# Nanobody variants against biphenyl 2,3-dioxygenase

The surface this nanobody covers lies near the start of a protein chain from bacterial biphenyl 2,3-dioxygenase. There a short helix leads through a loop into a strand, presenting nonpolar methionine and proline side chains among charged groups and exposed backbone.

Target sequence: MERFVRVARTTDLMPGQKMRVEYDGTPVGLFNIDGEYYAISDMCTHDGGPLVEGELQDDVIICPRHGARFDVRTGQVRSLPAYRPVPTYQVKVEDGDILIAPREED

Starting nanobody: QLQLVESGGGLVQAGGSLRLSCTASGSWYNMGWFRQGPGKEREFVAYILGSQGKKYYADSVKGRFTISRDNAKNTLYLQMNSLKSEDTAVYYCAASSTSNSGFRVWGKGTRVTVSS

Predicted structure:
């Protein structure tokens, strides 16, 4: 069971916003989509570079270098040149704190 | 270092209008307004995503409040019309310095009191 780590406050991140946070030194993109929080690895699976600094259009993050598109809720690929999903994190909110943990393997 | 200064608060009768201003001393990316009423948690009011981006409003203020920015003056505005007693709060300006930093910079607030 992976430990939840506080990474932000709810007032840090409004609908349509994104921010780079970390889980044990690993960069993670945190997103607010219409009041719901999602987290995915800050790594484009096409080229391995940072992802969260790209443009967010609704629930799609667009890699800034070659335009690969990913669903921020599921990490699934939405366009080439990527063809592998981005790992996601569990997210919960406690007393205005946003916490994340890696997803457990089934 | 980015600093935010709000102005324009005051006492106003219900049904009236006020315009709040927030002047920034540096570069900012996302910017918006929050408020904290008596005995309540700080809540979102309105914000602009990026310098020319989409505008968002809390349901409680839609149709009554208008957010805007003047890039030449580095100033964010909140036009508040049809004010209600429920709008009484300290209003805070907030900003992010990059597209992925979140709202980390806050002003000291300006008080708005709506009397019946």
């Amino acid at each position: 069971m992976e430990r939840f780590v506080r990474v932000a406050r709810t007032t840090d991140l409004m609908p349509g916003q994104k921010m780079r946070v970390e889980y044990d030194g690993t960069p993670v993109g945190l997103f607010n989509i219409d009041g719901e929080y999602y987290a995915i690895s800050d790594m484009c699976t096409h080229d391995g570079g940072p992802l969260v600094e790209g443009e967010l259009q609704d629930d799609v993050i667009i890699c800034p270098r070659h335009g690969a598109r990913f669903d921020v809720r599921t990490g699934q690929v939405r366009s080439l040149p990527a063809y592998r999903p981005v790992p996601t994190y569990q997210v919960k909110v406690e007393d205005g704190d946003i916490l994340i943990a890696p997803r457990e393997e089934d | 270092q980015l600093q935010l200064v709000e102005s324009g608060g005051g006492l106003v009768q219900a049904g009236g209008s006020l315009r709040l201003s927030c002047t920034a001393s540096g570069s900012w990316y996302n910017m918006g307004w929050f408020r904290q009423g008596p005995g309540k948690e700080r809540e979102f009011v309105a914000y602009i995503l990026g310098s020319q981006g989409k505008k968002y409003y809390a349901d409680s203020v839609k149709g009554r409040f208008t957010i805007s920015r003047d890039n030449a003056k580095n100033t964010l505005y909140l036009q508040m019309n049809s004010l209600k007693s429920e709008d009484t709060a300290v209003y805070y300006c907030a900003a992010s310095s990059t597209s992925n930093s979140g709202f980390r910079v806050w002003g000291k607030g300006t008080r708005v009191t709506v009397s019946s």

All structures and binding outcomes here are computed predictions, with no laboratory measurement behind them. Residues are numbered sequentially along each chain, not by an antibody scheme. Each round changes the binder and compares the result with the working design, the best variant up to that point.

## Round 1: N100Y

Binder N100 rests against target M19 and shares a backbone hydrogen bond with target R20. What does tyrosine do here?

The predicted effect is strongly positive, and N100Y enters the working design. Y100 keeps the backbone bond and lies against target R20, V52 and E53, while binder Y56 loses contact with target P15. The broad ring probably helps by covering surface that asparagine cannot reach.

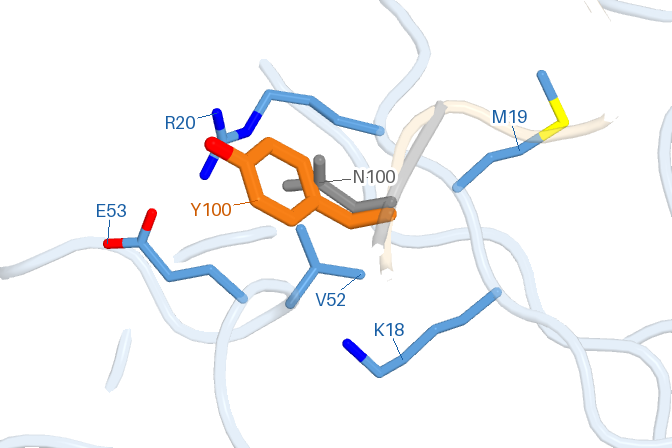
N100Y, with the old side chain in gray, the new in orange, and target residues including R20, V52 and E53 in blue. Here and below, any dashes link polar atoms that lie close in one sampled model; some don't hold up in repeat predictions, and the text doesn't count them.

## Round 2: R104E

Binder R104 lies against target D12, forms a salt bridge with it, and hydrogen-bonds to the backbone of target V7. What if glutamate reverses the charge?

The variant ranks far worse, so R104 stays. E104 makes no lasting contact, probably because it cannot donate arginine's hydrogen bonds and is repelled by the target's aspartate.

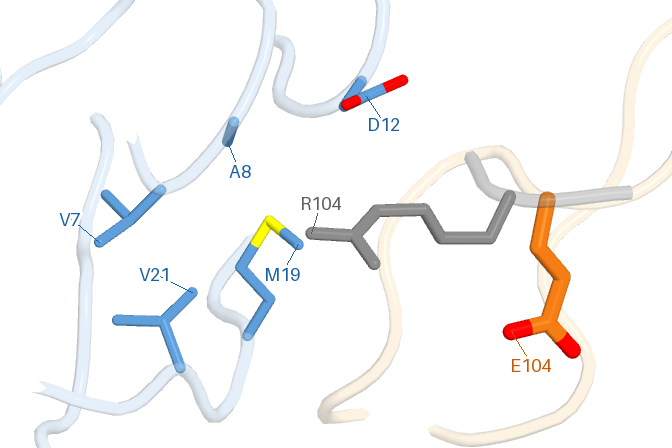
R104E near target V7, D12 and M19.

## Round 3: F103Y

Binder F103 nestles against target D12, M14 and Q17, and its backbone bonds to that of D12. How does an added hydroxyl fare?

F103Y is predicted to be strongly deleterious and is dropped. The binder shifts, leaving Y103 without a steady partner. Binder Y56 gains contacts with target P15 and D34, and binder S99 switches to a backbone-to-backbone bond with target K18. Meanwhile, binder N30 leaves target Q17, and binder Y47 loses its hydrogen bond to target P15. The ring's site may lack room for a polar tip.

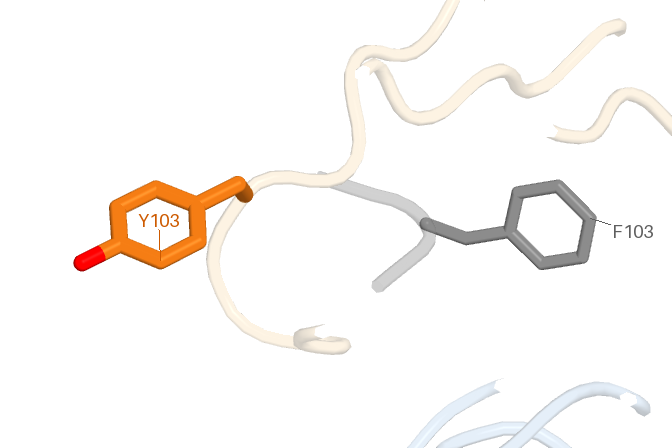
F103Y, with the old binder laid onto the new pose and no target residue close enough to draw.

## Round 4: S101W

Binder S101 only grazes target K18 and M19. What happens with tryptophan in its place?

The result is a much poorer predicted binder, and serine is retained. The variant has no reliable placement on the target, suggesting that this part of the binding loop cannot accommodate so much bulk.

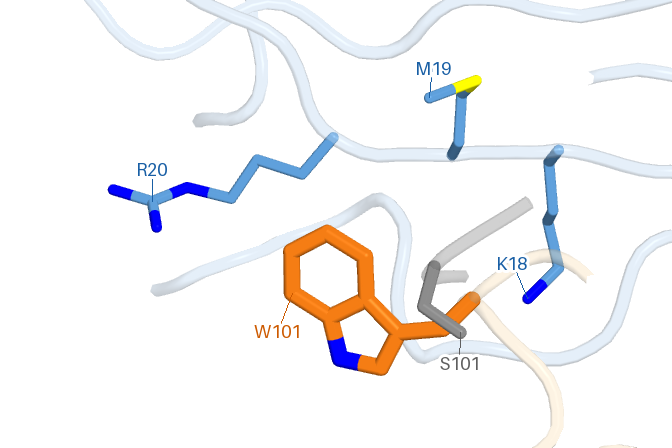
S101W beside target K18, M19 and R20.

## Round 5: R104L

How does uncharged leucine compare with binder R104, which engages target D12 and the backbone of target V7?

It ranks far worse and is not kept. No dependable binding arrangement emerges. Since leucine brings no negative charge, the loss of arginine's polar bonds seems to be costly even without repulsion.

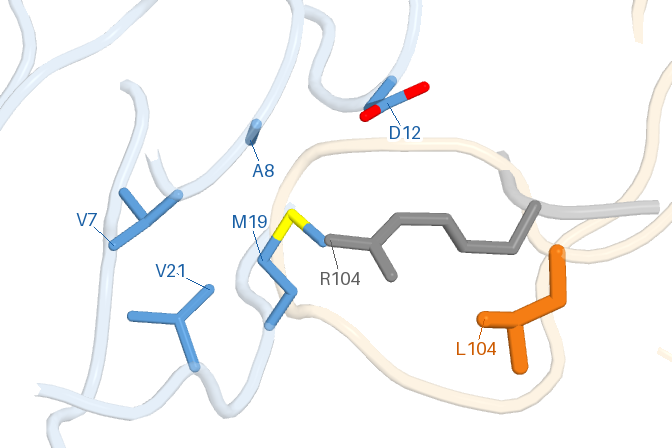
R104L laid onto the earlier design's pose, near target V7, D12 and M19.

## Round 6: Y100Q

Binder Y100 bonds to the backbone of target R20 and covers target R20, V52 and E53. What follows from changing it to glutamine?

The predicted effect is strongly negative, so tyrosine remains. The binder's position becomes uncertain. Glutamine could make the same backbone bond, which points to the missing ring as the likely cost.

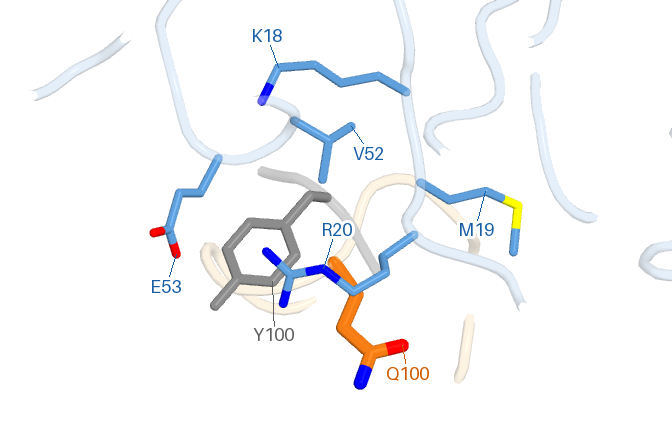
Y100Q laid onto the earlier design's pose, near target R20, V52 and E53.

## Round 7: S97E

Binder S97 has no consistent contact with the target. Does glutamate there make a difference?

S97E is predicted to be beneficial and joins N100Y in the working design. E97 has no consistent target contact either, so contacts do not explain the gain. An influence on loop shape or overall charge is possible.

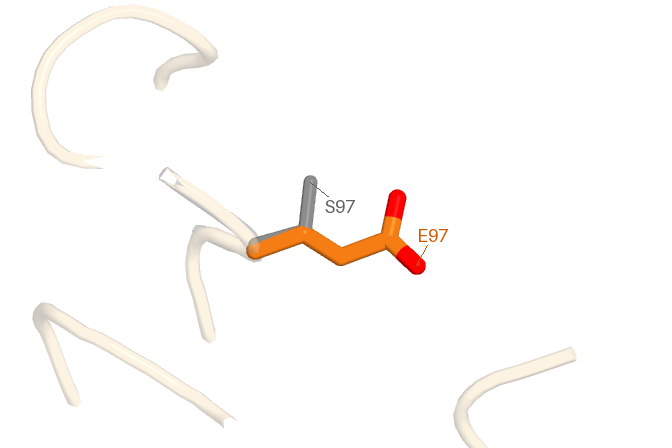
S97E, with no target residue close enough to draw.

## Round 8: S99Y/Y100I

Binder S99 hydrogen-bonds to target K18. Binder Y100 contacts target R20, V52 and E53, now with a hydrogen bond to E53 as well. What if they become tyrosine and isoleucine?

The pair ranks far worse and is set aside. The complex cannot be modelled with confidence. Replacing either the small serine or the aromatic ring could be responsible, and this round cannot separate them.

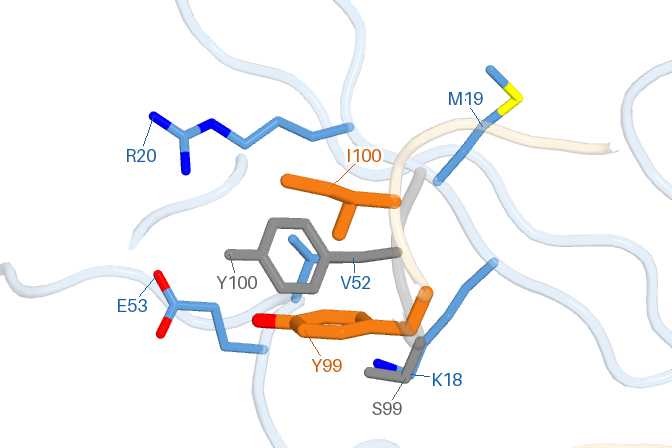
S99Y/Y100I near target K18, R20, V52 and E53.

## Round 9: Y47I

Binder Y47 sits against target M14 and P15 and hydrogen-bonds to the backbone of P15. How does isoleucine perform there?

Y47I makes a much poorer predicted binder, and Y47 stays. I47 touches only target M14, although binder Y56 picks up target P15 and binder S99 adds a backbone bond to target K18. Isoleucine probably falls short because it lacks tyrosine's reach and hydroxyl.

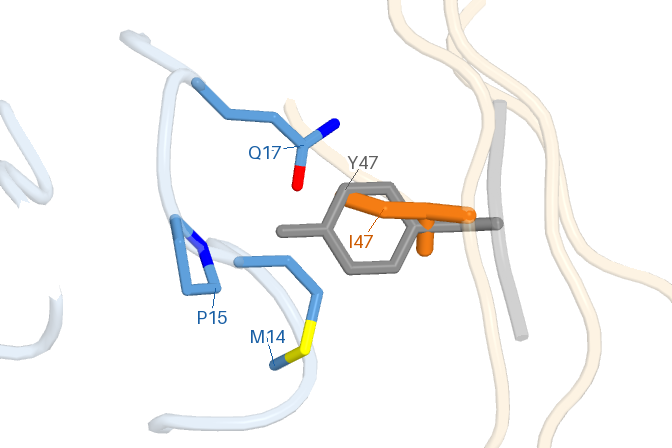
Y47I beside target M14, P15 and Q17.

## Round 10: L49T/R104L

Binder L49 leans on target G16, while binder R104 pairs with target D12. What do threonine and leucine bring to these positions?

The predicted effect is negative, and neither change is kept. T49 loses hold of the target, while L104 touches target D12 and M19 without a salt bridge. Binder Y47 gains contact with target Q17, and binder S99 a backbone bond to target K18, apparently without making up the losses. Why the penalty is milder than for R104L in round 5 is unclear, since both L49T and S97E distinguish the two variants.

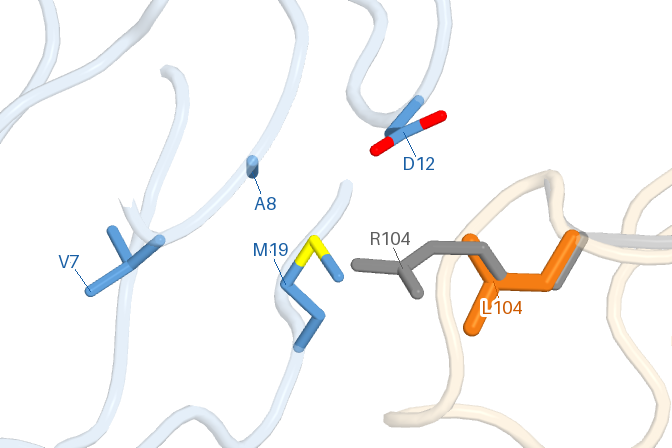
R104L near target V7, A8, D12 and M19.

## Round 11: Y47T/G102L

Binder Y47 engages target M14 and P15, whereas binder G102 just brushes target D12, K18 and M19. What comes of shrinking the first and enlarging the second?

Together the changes are predicted to be strongly deleterious, and both are discarded. The binder finds no convincing position. Threonine may be too short to stand in for tyrosine, and leucine may crowd the loop, but neither is tested alone.

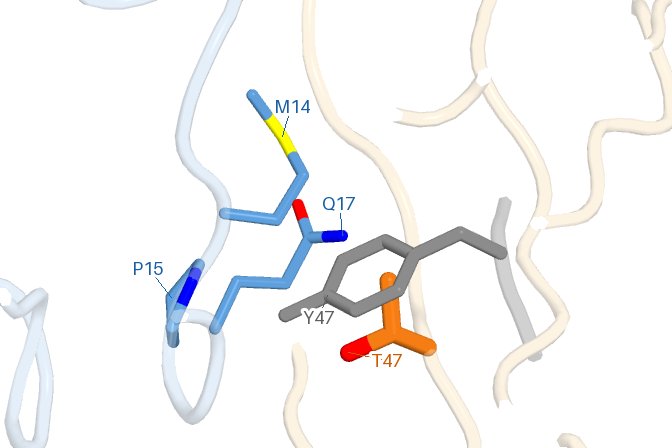
Y47T beside target M14, P15 and Q17.

## Round 12: S99I/S101R

Binder S99 hydrogen-bonds to target K18, and binder S101 lightly touches target K18 and M19. How do isoleucine and arginine compare?

This variant ranks far worse, so both serines stay. Its placement is unreliable. Isoleucine removes a hydroxyl, and arginine adds bulk and positive charge near a target lysine; either could unsettle the loop.

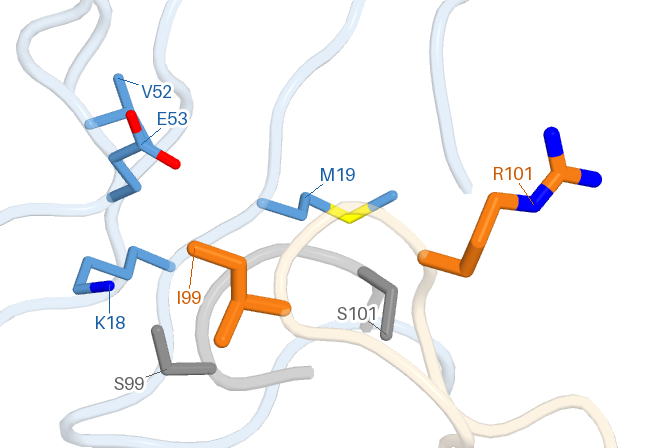
S99I/S101R near target K18, M19, V52 and E53.

## Round 13: G102S/R104L

Binder G102 skims target D12, K18 and M19, close to where binder R104 bridges to D12. What is the effect of serine and leucine here?

A far poorer predicted binder results, leaving the working design unchanged. No clear binding geometry emerges. Losing arginine could be enough to account for this, so little can be concluded about G102S.

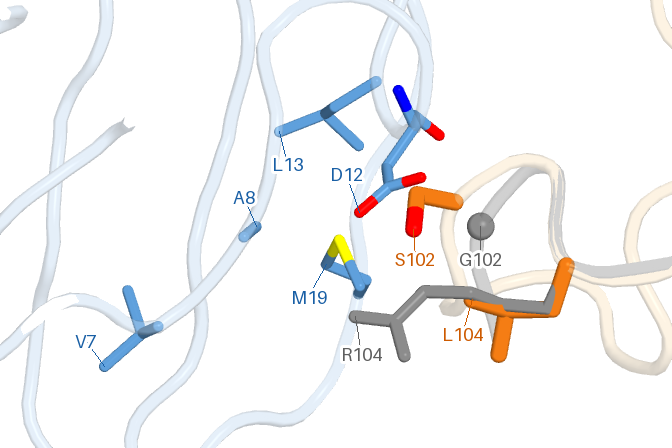
G102S/R104L laid onto the earlier design's pose, near target V7, D12 and M19.

## Round 14: L49W/Y100I

Binder L49 touches target G16, and binder Y100 spans target R20, V52 and E53. What if the first becomes aromatic and the second aliphatic?

The predicted effect is strongly negative, and the pair is dropped. The binder cannot be confidently placed. Y100I is shared with round 8, making the lost ring a plausible cause, though tryptophan may also be too large.

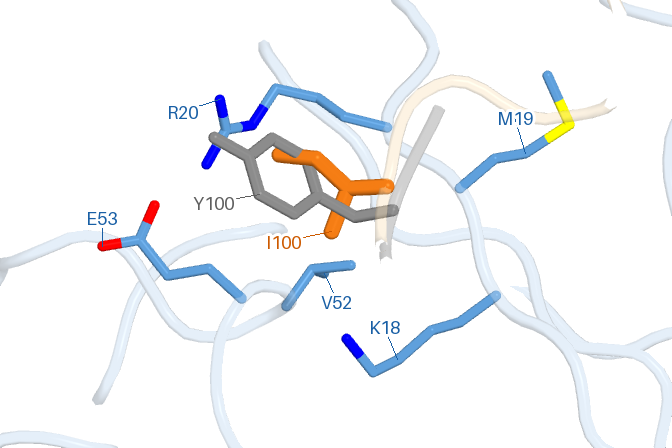
Y100I near target R20, V52 and E53.

## Round 15: Y100K

Binder Y100 lies against target R20, V52 and the acidic E53. How does a positively charged lysine fare among them?

Y100K is predicted to be strongly deleterious and is not adopted. The modelled complex is too uncertain to assign contacts. Lysine could in principle pair with target E53, but it would also neighbor target R20, and its flexible chain is probably a poor substitute for a flat ring.

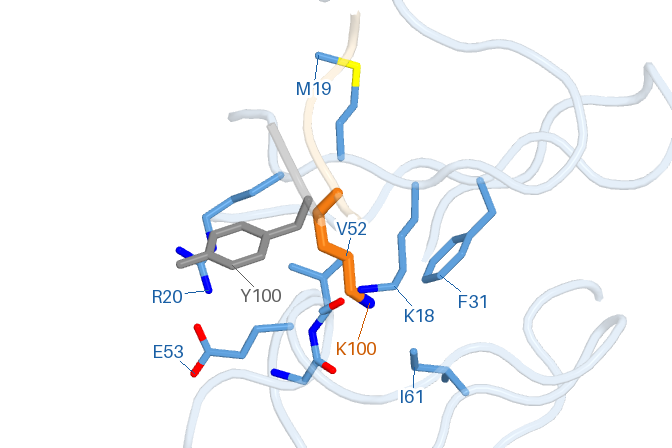
Y100K laid onto the earlier design's pose, with target residues including R20, V52 and E53.

## Round 16: G102K

Binder G102 makes only glancing contact with target D12, K18 and M19. What happens when it becomes lysine?

The design ranks far worse, and glycine stays. No trustworthy placement is found. The position may have little room for a side chain, or the loop may need a backbone shape that glycine adopts most easily.

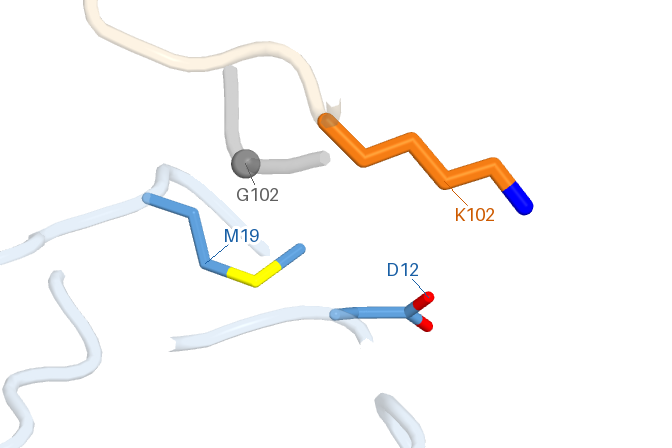
G102K beside target D12 and M19.

## Round 17: R104I

Binder R104 both rests on target D12 and forms a salt bridge with it. What does branched, nonpolar isoleucine do instead?

It gives a much poorer predicted binder, so arginine is retained. I104 has no persistent target contact, which suggests again that nonpolar bulk cannot replace arginine's length and charge.

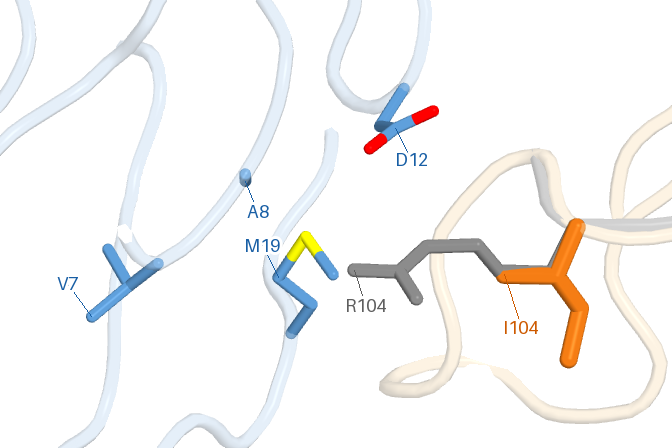
R104I near target V7, A8, D12 and M19.

## Round 18: Y100N/R104N

Binder Y100 covers target R20, V52 and E53, and binder R104 pairs with target D12. What if both become asparagine?

The predicted effect is strongly negative, and neither is carried forward. N100 keeps only the backbone bond to target R20, and N104 has no steady partner. A salt bridge appears between binder E41 and target R9 but does not compensate. Both changes probably contribute, given the earlier single changes at these positions.

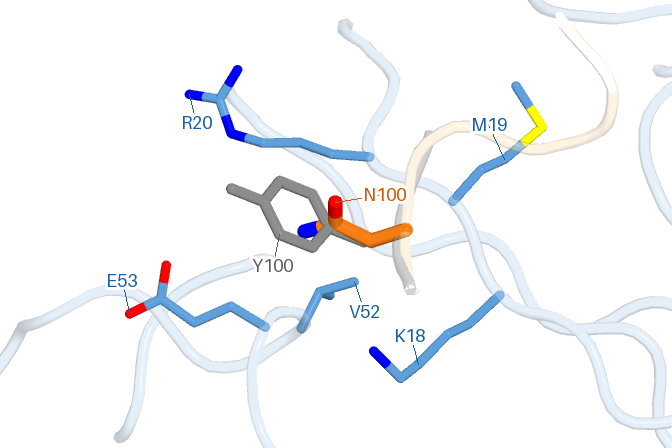
Y100N near target R20, V52 and E53.

## Round 19: W28T/N30E

Binder W28 makes no lasting target contact, while binder N30 rests against target Q17. How do threonine and glutamate fare in their places?

The pair ranks better, and both changes enter the working design. T28 also lacks a lasting contact, whereas E30 stays against target Q17 and adds a hydrogen bond to it. Binder S99 gains a backbone bond to target K18, and binder R104 now touches target M19. The bond from E30 is a plausible contributor, but neither change can be credited separately.

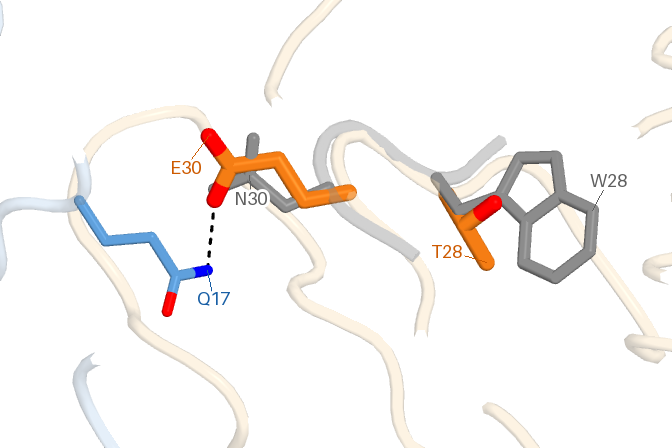
W28T/N30E with target Q17.

## The final design

The best design overall carries W28T/N30E/S97E/N100Y and is a far better predicted binder than the starting nanobody, with a confidently modelled interface.

Final sequence: QLQLVESGGGLVQAGGSLRLSCTASGSTYEMGWFRQGPGKEREFVAYILGSQGKKYYADSVKGRFTISRDNAKNTLYLQMNSLKSEDTAVYYCAASETSYSGFRVWGKGTRVTVSS

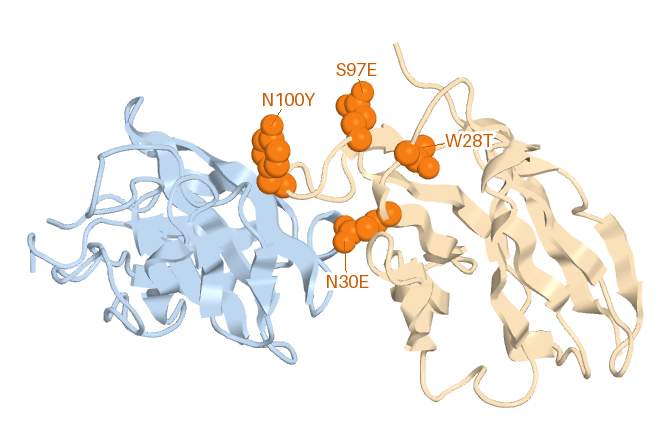
The final complex, with the target in pale blue, the binder in pale orange, and side chains that differ from the start as orange spheres.

## What does this target want from a binder?

The predictions favor an interface built around binder positions 99 to 104. Position 100 does best with tyrosine, whose ring covers target R20, V52 and E53 while its backbone bonds to R20. Position 103 favors phenylalanine over tyrosine against target D12, M14 and Q17. Position 104 favors long, positively charged arginine, which pairs with target D12 and reaches the backbone of target V7. Around these anchors, the favored residues are small: serine at 99, bonding to target K18, serine at 101 and glycine at 102.

Outside that loop, binder F34, F44 and Y47 surround target M14, with Y47 also bonding to the backbone of target P15. Binder L49 covers target G16, and binder F34 and W106 touch target T11. The predictions also favor glutamate at 30, facing target Q17, together with threonine at 28, and glutamate at 97 despite its lack of steady contact.

The changes predicted to be worth avoiding are removing the tyrosines at 47 and 100, adding a hydroxyl at 103, replacing arginine at 104 with a neutral or acidic residue, and putting large side chains at 101 or 102, where light contact need not mean spare room.